Shaping a minibinder for a bacterial DUF985 domain-containing protein

The binder covers a mixed surface on its target, a bacterial DUF985 domain-containing protein. Strands, loops and a short helical stretch present aromatic rings, a proline and a methionine, with acidic side chains close by. The binder has 70 residues and faces this surface with its first and third helices and its opening loop.

Target sequence: MSRIQQLIDHYRLQPHPEGGHFVQVFQSRMTLNSPVNGAIRPGATHIYFLLQRGERSRFHQVLHDELWHVYEGAPLRLIRGDGQRFEATTIGAGCDDYFAVVHGGQWQGAESTGDYTLCGCTVAPGFDFEDFTMMSDAQAKEVPPDWRHFV

Starting binder: MRDRRISARDMEILKEAYRFLKEFRDGGDPGASDEALAARFRSQNPDFGSYGSDPTFLRFLRRFLRVFLR

Modelled complex:
């Protein structure tokens, strides 16, 4: 059994509509009011997120801050931007950094640089699906050619 | 068994369905099956079109209800 299949089976990872596989492993029972929109949210949420070769986390926004931690596999290429300008950062084993922050409202995308990457993603204030937005077709038209494979 | 690609428009409809069912579950029937919930959503959201019969859409909706609702 491949390591990828072992991870999927062990954690019961499920497909995510943005791409990849995930499972939520923590939702704080503490709550707060979002400083952005006033909604009641968990204090934090945490998922495991798996990207395989050829998979992408497609460009999306989350309302609150998101921390990406690389746990296993090849380094992750993380893309962050404002819709017109984007920067790539590589995190993980053998890199200078093991984690990165996507500030709330930034566009983000990701891909593995090898066969797979297993990540942790923490959102604080905690994630609710209402806070999630995929890049629209109109917004995608403004994405430079180098980044269009994340749409 | 492969899920189709979810577009940004599909995602906005999915978020609307999720929001509706979250409010319904808070004040509705906590024992309702996934099929009953889908039927209720379709009846109250006629603009929903064929999404109420889309197996990929319904799998993601059920998954998000399980993962993100308390």
């Amino acid at each position: 059994m491949s390591r990828i299949q072992q991870l999927i089976d062990h954690y019961r990872l499920q497909p995510h509509p943005e791409g990849g596989h995930f499972v939520q492993v923590f939702q704080s029972r503490m709550t707060l009011n979002s400083p952005v929109n006033g909604a009641i949210r968990p204090g934090a949420t945490h998922i495991y997120f798996l990207l395989q070769r050829g998979e992408r986390s497609r460009f999306h926004q989350v309302l609150h801050d998101e921390l990406w931690h690389v746990y296993e596999g090849a380094p992750l290429r993380l893309i962050r931007g404002d819709g017109q300008r984007f920067e790539a950062t590589t995190i993980g084993a053998g890199c200078d950094d093991y984690f990165a922050v996507v500030h709330g409202g930034q566009w983000q995308g990701a891909e593995s640089t090898g066969d797979y990457t297993l990540c942790g993603c923490t959102v604080a204030p905690g994630f609710d699906f209402e806070d999630f937005t995929m890049m629209s077709d109109a917004q995608a038209k403004e994405v430079p050619p180098d980044w269009r494979h994340f749409v | 068994m492969r899920d189709r690609r979810i577009s940004a428009r599909d995602m906005e409809i999915l978020k609307e369905a999720y929001r509706f069912l979250k409010e319904f579950r808070d004040g509705g029937d906590p024992g309702a099956s996934d099929e009953a919930l889908a039927a209720r959503f379709r009846s109250q959201n006629p603009d929903f079109g064929s999404y109420g019969s889309d197996p990929t859409f319904l799998r993601f909706l059920r998954r998000f209800l399980r993962v993100f609702l308390r």

All structures and outcomes here are computed rather than measured, with the effect of each change inferred from how a structure prediction model scores the interface. Each step applies swaps to the working design, the best binder so far, and swap positions always refer to the binder.

Q: Step 1 swaps D to N at position 3, Y to E at position 18 and K to F at position 22. How does the design fare?

A: The combination is predicted to be severely damaging, and the binder cannot be placed reliably. In the first helix, Y18 originally hydrogen bonds to target D128 and rests against F129, while K22 forms salt bridges with target D128 and E130. Removing a positive charge and adding a negative one beside these acids is a plausible cause.

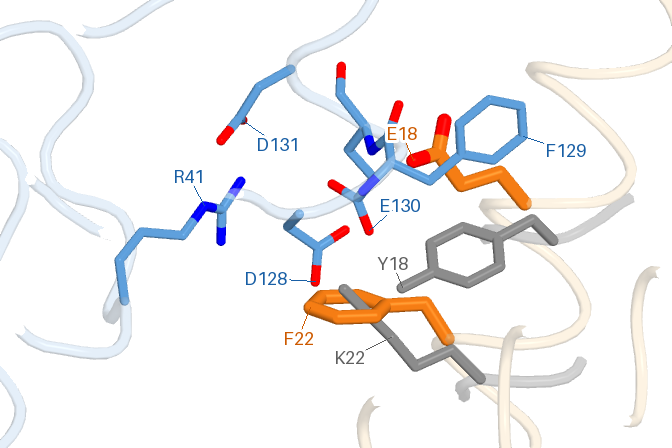
Y to E at position 18 and K to F at position 22 are overlaid on the earlier pose, with old side chains gray, new ones orange, and target residues including D128, F129 and E130 blue. In every panel, a dashed line is a polar contact in that particular model; a bond that most other predictions lack is treated as absent in the text.

Q: What comes of step 2, A to S at position 8 and R to K at position 19?

A: The variant is inferior by the score. Binder A8 sits against target M134, whereas serine only grazes the neighbouring loop. Lysine keeps the charge of binder R19 but loses its salt bridge to target E130, perhaps through shorter reach. The binder's opening loop also loses hydrogen bonds to target R58 and V151.

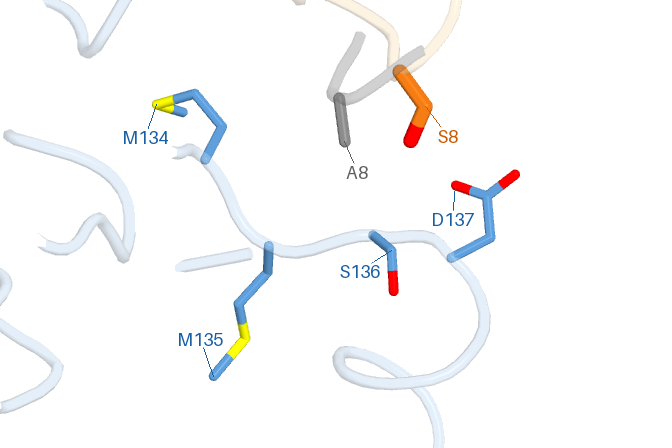
A to S at position 8 is shown with target M134, M135, S136 and D137.

Q: Step 3 brings M to Q at position 1, M to V at position 11 and V to N at position 67. What follows?

A: This set is predicted to be advantageous, and all three swaps enter the working design. Binder V11 gives up target P17 but stays against F129, F132 and M134. In the third helix, N67 keeps contact with target F22 and adds a hydrogen bond to the backbone of target Q24, which a valine side chain cannot make. That bond may help, though no swap is tested alone. Position 1 has no lasting contact either way.

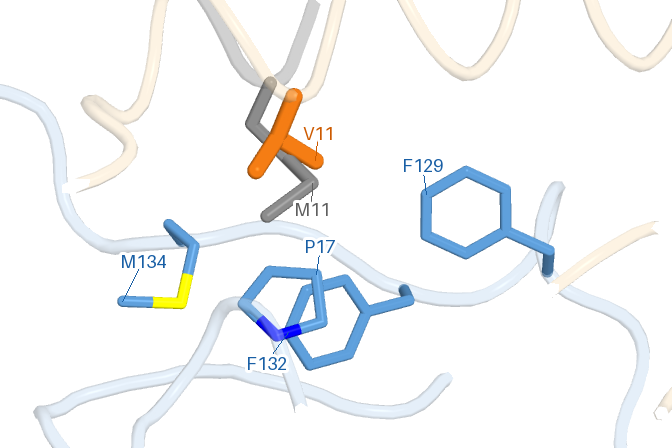
M to V at position 11 appears with target P17, F129, F132 and M134.

Q: How does step 4 turn out, with R to Q at position 5, A to S at position 8 and R to K at position 19?

A: The swaps are predicted to be tolerated, but bring no gain and are not kept. Binder Q5 loses a hydrogen bond to target V151 while removing a like charge beside target R58. Binder K19 lacks the salt bridge to target E130, but S8 now hydrogen bonds to the backbone of target M134. These gains and losses may cancel.

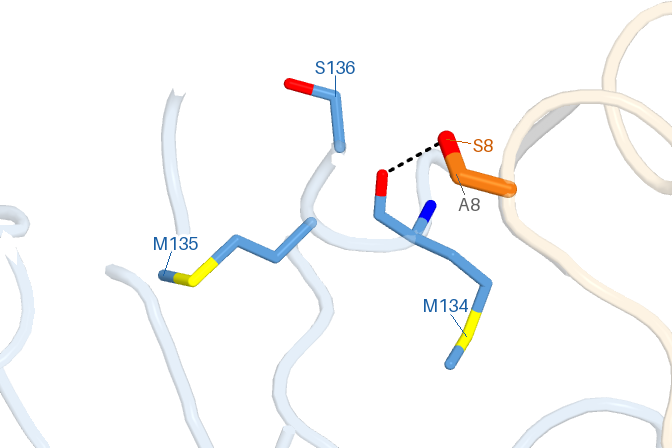
A to S at position 8 is drawn beside target M134, M135 and S136.

Q: Step 5 pairs R to Q at position 5 with K to G at position 15. What is the effect?

A: By the score, the pair is inferior. Binder K15 lies along target F129, E130 and F132, hydrogen bonding to T133 and the F132 backbone. Glycine retains almost none of this and tends to loosen helices. Since Q5 appears in the tolerated step 4, the missing lysine is the likelier cause.

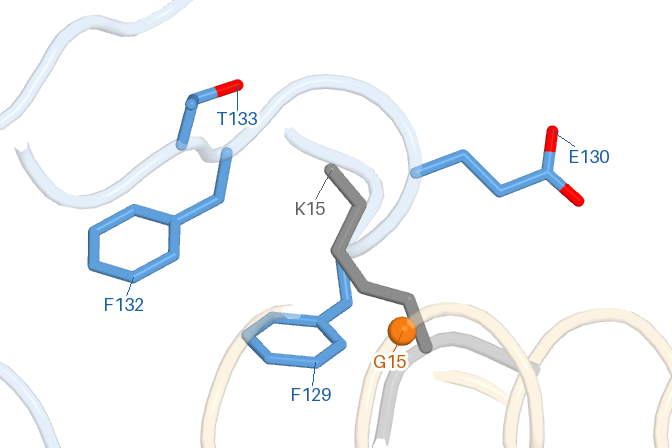
K to G at position 15 is shown with target F129, E130, F132 and T133.

Q: And step 6, R to F at position 5 with K to I at position 15?

A: The prediction is heavy damage, with no dependable placement of the binder. An isoleucine side chain cannot supply the hydrogen bonds of binder K15, which may matter, although the new ring in the opening loop could contribute too.

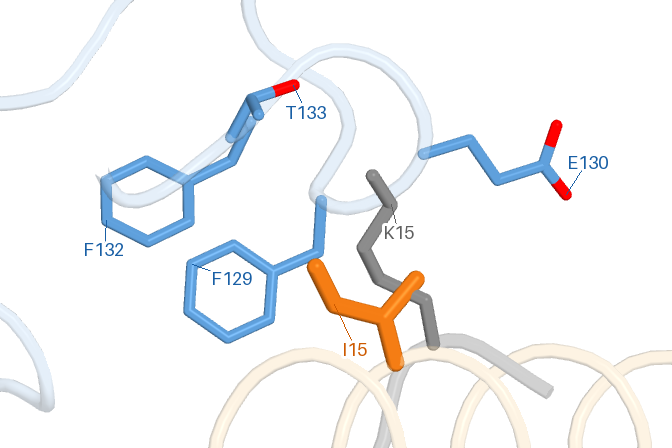
K to I at position 15 appears beside target F129, E130, F132 and T133.

Q: Step 7 tries V to I at position 11 and K to E at position 15. How does it compare?

A: It is far inferior by the score, and its position on the target is uncertain. Glutamate reverses the binder's charge next to target E130, so repulsion is a reasonable suspect. The effect of the extra bulk at position 11 cannot be separated out.

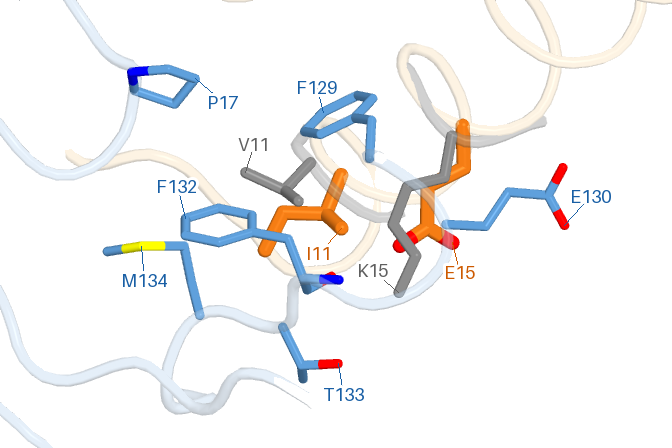
V to I at position 11 and K to E at position 15 are overlaid on the earlier pose near target F129, E130, F132 and M134.

Q: What happens in step 8, with R to Y at position 5, A to N at position 8 and L to N at position 14?

A: Together they are predicted to be very damaging, and no trustworthy complex emerges. In the working design, A8 meets target M134 and S136, and L14 covers target F129. Polar amides probably suit these largely greasy spots poorly, though the tyrosine may share the blame.

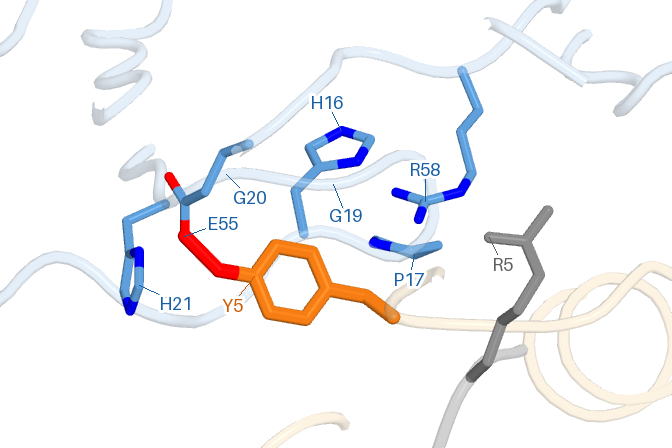
R to Y at position 5 is shown among target residues including H16, P17, E55 and R58.

Q: Step 9 makes A to Q at position 8 and F to N at position 64. What is the result?

A: The score rates it far inferior. Binder F64, in the third helix, nestles among target P17, F22 and F129, while asparagine only skims target P15 and P17. Binder Q8 still meets target M134 and adds a hydrogen bond to its backbone, so the lost ring seems the stronger explanation.

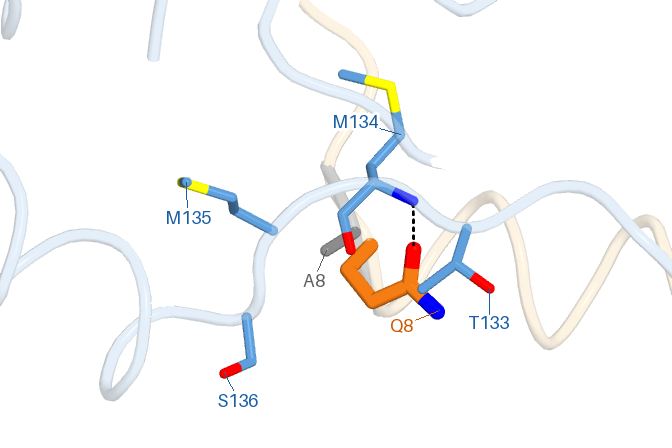
A to Q at position 8 is drawn with target T133, M134, M135 and S136.

Q: What about step 10, K to R at position 22 and F to E at position 64?

A: These swaps are predicted to be damaging. Binder E64 finds no stable partner, as might be expected of a charge facing a nonpolar patch. Binder R22 bridges to target D128 but not E130, and binder Y18 loses contact with both acids. New contacts from binder F68 to target P17 and F129 apparently do not compensate.

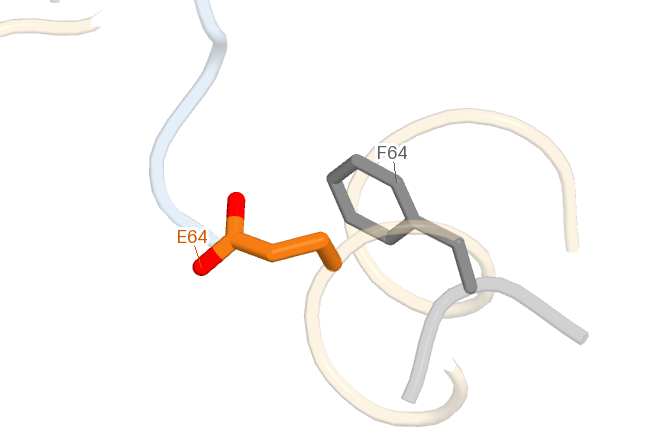
F to E at position 64 is shown with the old binder overlaid on the new pose and no target residue near enough to draw.

Q: Step 11 combines R to P at position 5, E to D at position 12 and F to I at position 60. Where does it land?

A: It is inferior to the working design by the score. None of the new residues holds a contact. Binder F60 formerly lies across target P15, H16 and P17, and R5 reaches target R58 and V151. These losses probably outweigh that of binder E12, whose contact is marginal to begin with.

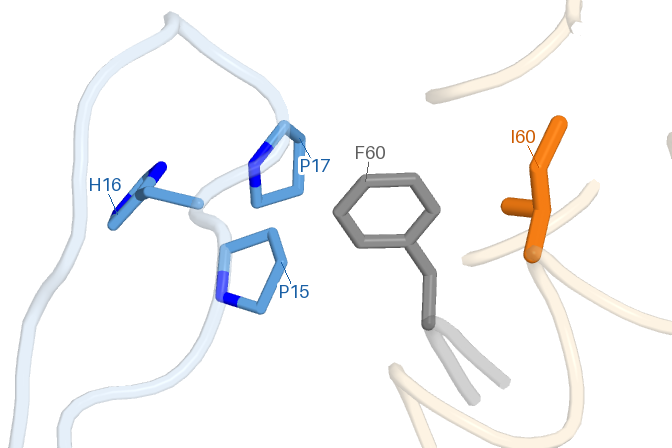
F to I at position 60 appears with target P15, H16 and P17.

Q: How does step 12 fare, with R to S at position 5, K to P at position 15 and R to W at position 19?

A: It is predicted to be highly damaging, leaving no credible bound arrangement. The swaps remove both positive charges of binder K15 and R19 beside target E130, and proline may also disrupt the first helix.

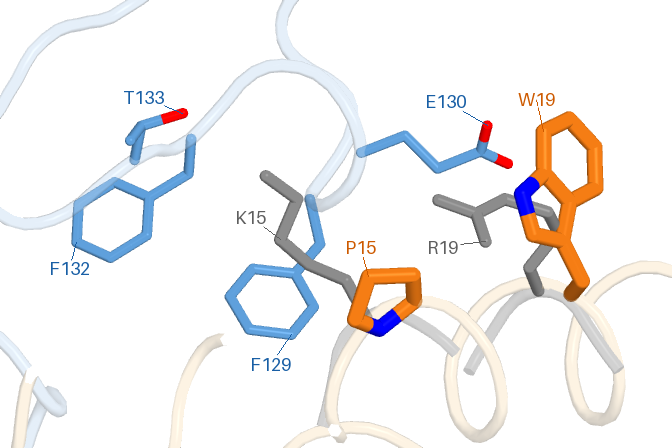
K to P at position 15 and R to W at position 19 are overlaid on the earlier pose beside target F129, E130, F132 and T133.

Q: Step 13 introduces R to N at position 19, R to V at position 66 and N to E at position 67. What follows?

A: The set is predicted to be tolerated, scoring about level, and the working design stays unchanged. Binder N19 trades the salt bridge to target E130 for a hydrogen bond. Binder E67 still meets target F22 and bonds to the Q24 backbone, and position 66 has only a faint contact to lose. Retaining the main partners may explain the even result.

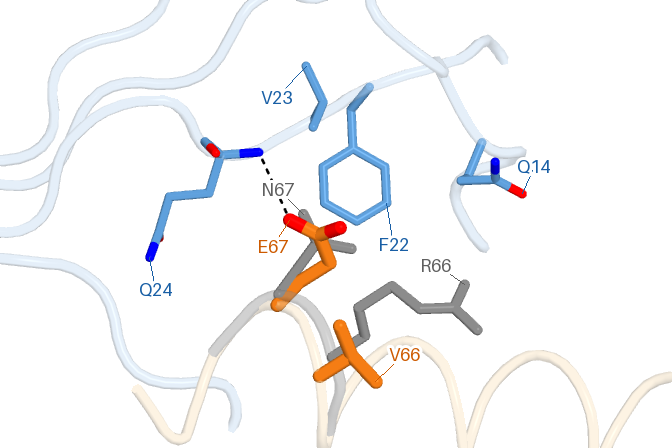
N to E at position 67 and R to V at position 66 are shown with target Q14, F22, V23 and Q24.

Q: What does step 14 do, with R to H at position 19 and A to L at position 38?

A: It is superior by the score, and both swaps are carried forward. Binder H19 hydrogen bonds to target E130 in place of the salt bridge, and binder N67 gains contact with target Q24. Position 38, in the second helix, stays off the interface. Leucine might steady the fold, but the contacts do not settle the cause.

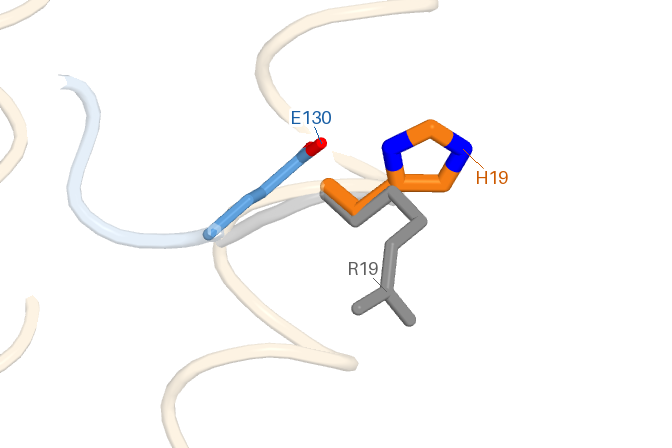
R to H at position 19 is drawn beside target E130.

Q: Step 15 swaps H to R at position 19 and G to A at position 52. How does it compare?

A: The pair is predicted to be advantageous and joins the working design. Binder R19 regains its salt bridge to target E130, while position 52 lies in a loop with no lasting target contact. Only L38 and A52 now distinguish this binder from that of step 3, so together they account for the gain since then, possibly by supporting the fold.

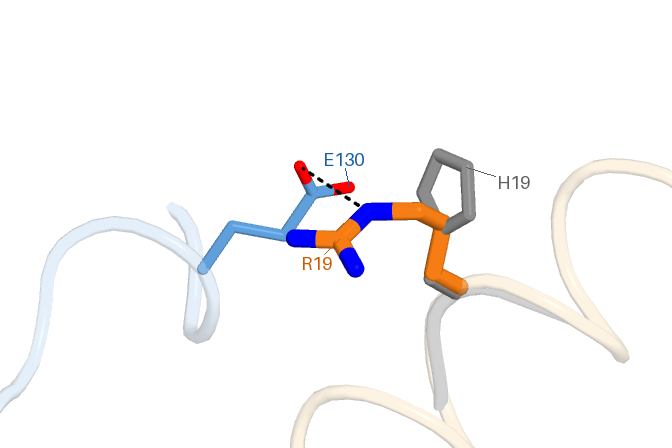
H to R at position 19 is drawn beside target E130.

Q: What comes of step 16, L to F at position 14, R to Q at position 19 and R to K at position 70?

A: The variant is greatly inferior by the score. Binder F14 still meets target F129, but positions 19 and 22 both lose their salt bridges to target E130. Binder K70 also lacks the arginine's hydrogen bond to the target Q24 backbone. Lost polar links, or crowding by the larger ring, could be responsible.

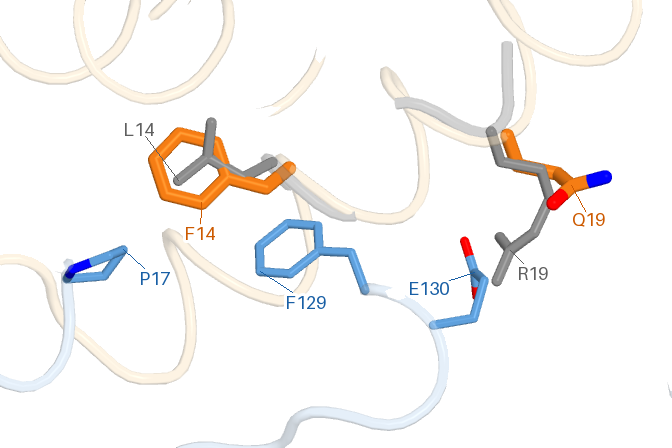
L to F at position 14 and R to Q at position 19 appear with target P17, F129 and E130.

Q: Step 17 makes I to V at position 6 and R to L at position 62. What is the effect?

A: The change is predicted to be damaging. Binder V6 keeps the isoleucine's contacts with target P17 and R58, and position 62 has no regular partner before or after. Elsewhere, binder K15 loses its bond to target T133, and K22 its bridge to target E130. Contacts at the swapped sites do not explain why.

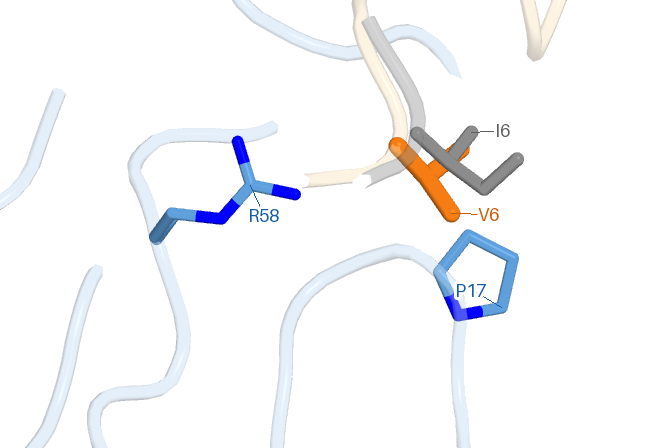
I to V at position 6 is shown with target P17 and R58.

The best design overall comes from step 15. It is far superior to the start by the score, and its interface is predicted with confidence. It carries M to Q at position 1, M to V at position 11, A to L at position 38, G to A at position 52 and V to N at position 67.

Final binder: QRDRRISARDVEILKEAYRFLKEFRDGGDPGASDEALLARFRSQNPDFGSYASDPTFLRFLRRFLRNFLR

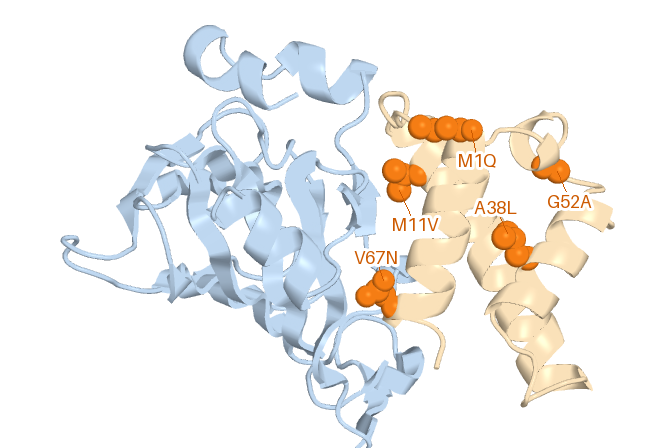
The final complex shows the target in pale blue and the binder in pale orange, with side chains that differ from the start as orange spheres.

The predictions favor a binder that covers this target's nonpolar centre. On the first helix, that means small A8 and aliphatic V11 and L14 over the patch formed by target F129, F132 and M134. On the third, it means aromatic F60, F64 and F68 across target P17, F22 and F127. Around this centre they favor matched polar groups: binder K15 bonding to target F132 and T133, binder Y18 and K22 at the acidic D128 and E130, and a polar residue at position 67 that reaches the target Q24 backbone. Position 19 appears more flexible, with arginine, histidine or asparagine each able to engage target E130.

The predictions count against replacing binder K15, placing acids opposite the target's acidic patch, putting polar residues at positions 14 or 64, and removing the ring at position 60. Each warning is an inference from swaps made in combination, but together they favor keeping the nonpolar centre filled and the target's acids paired.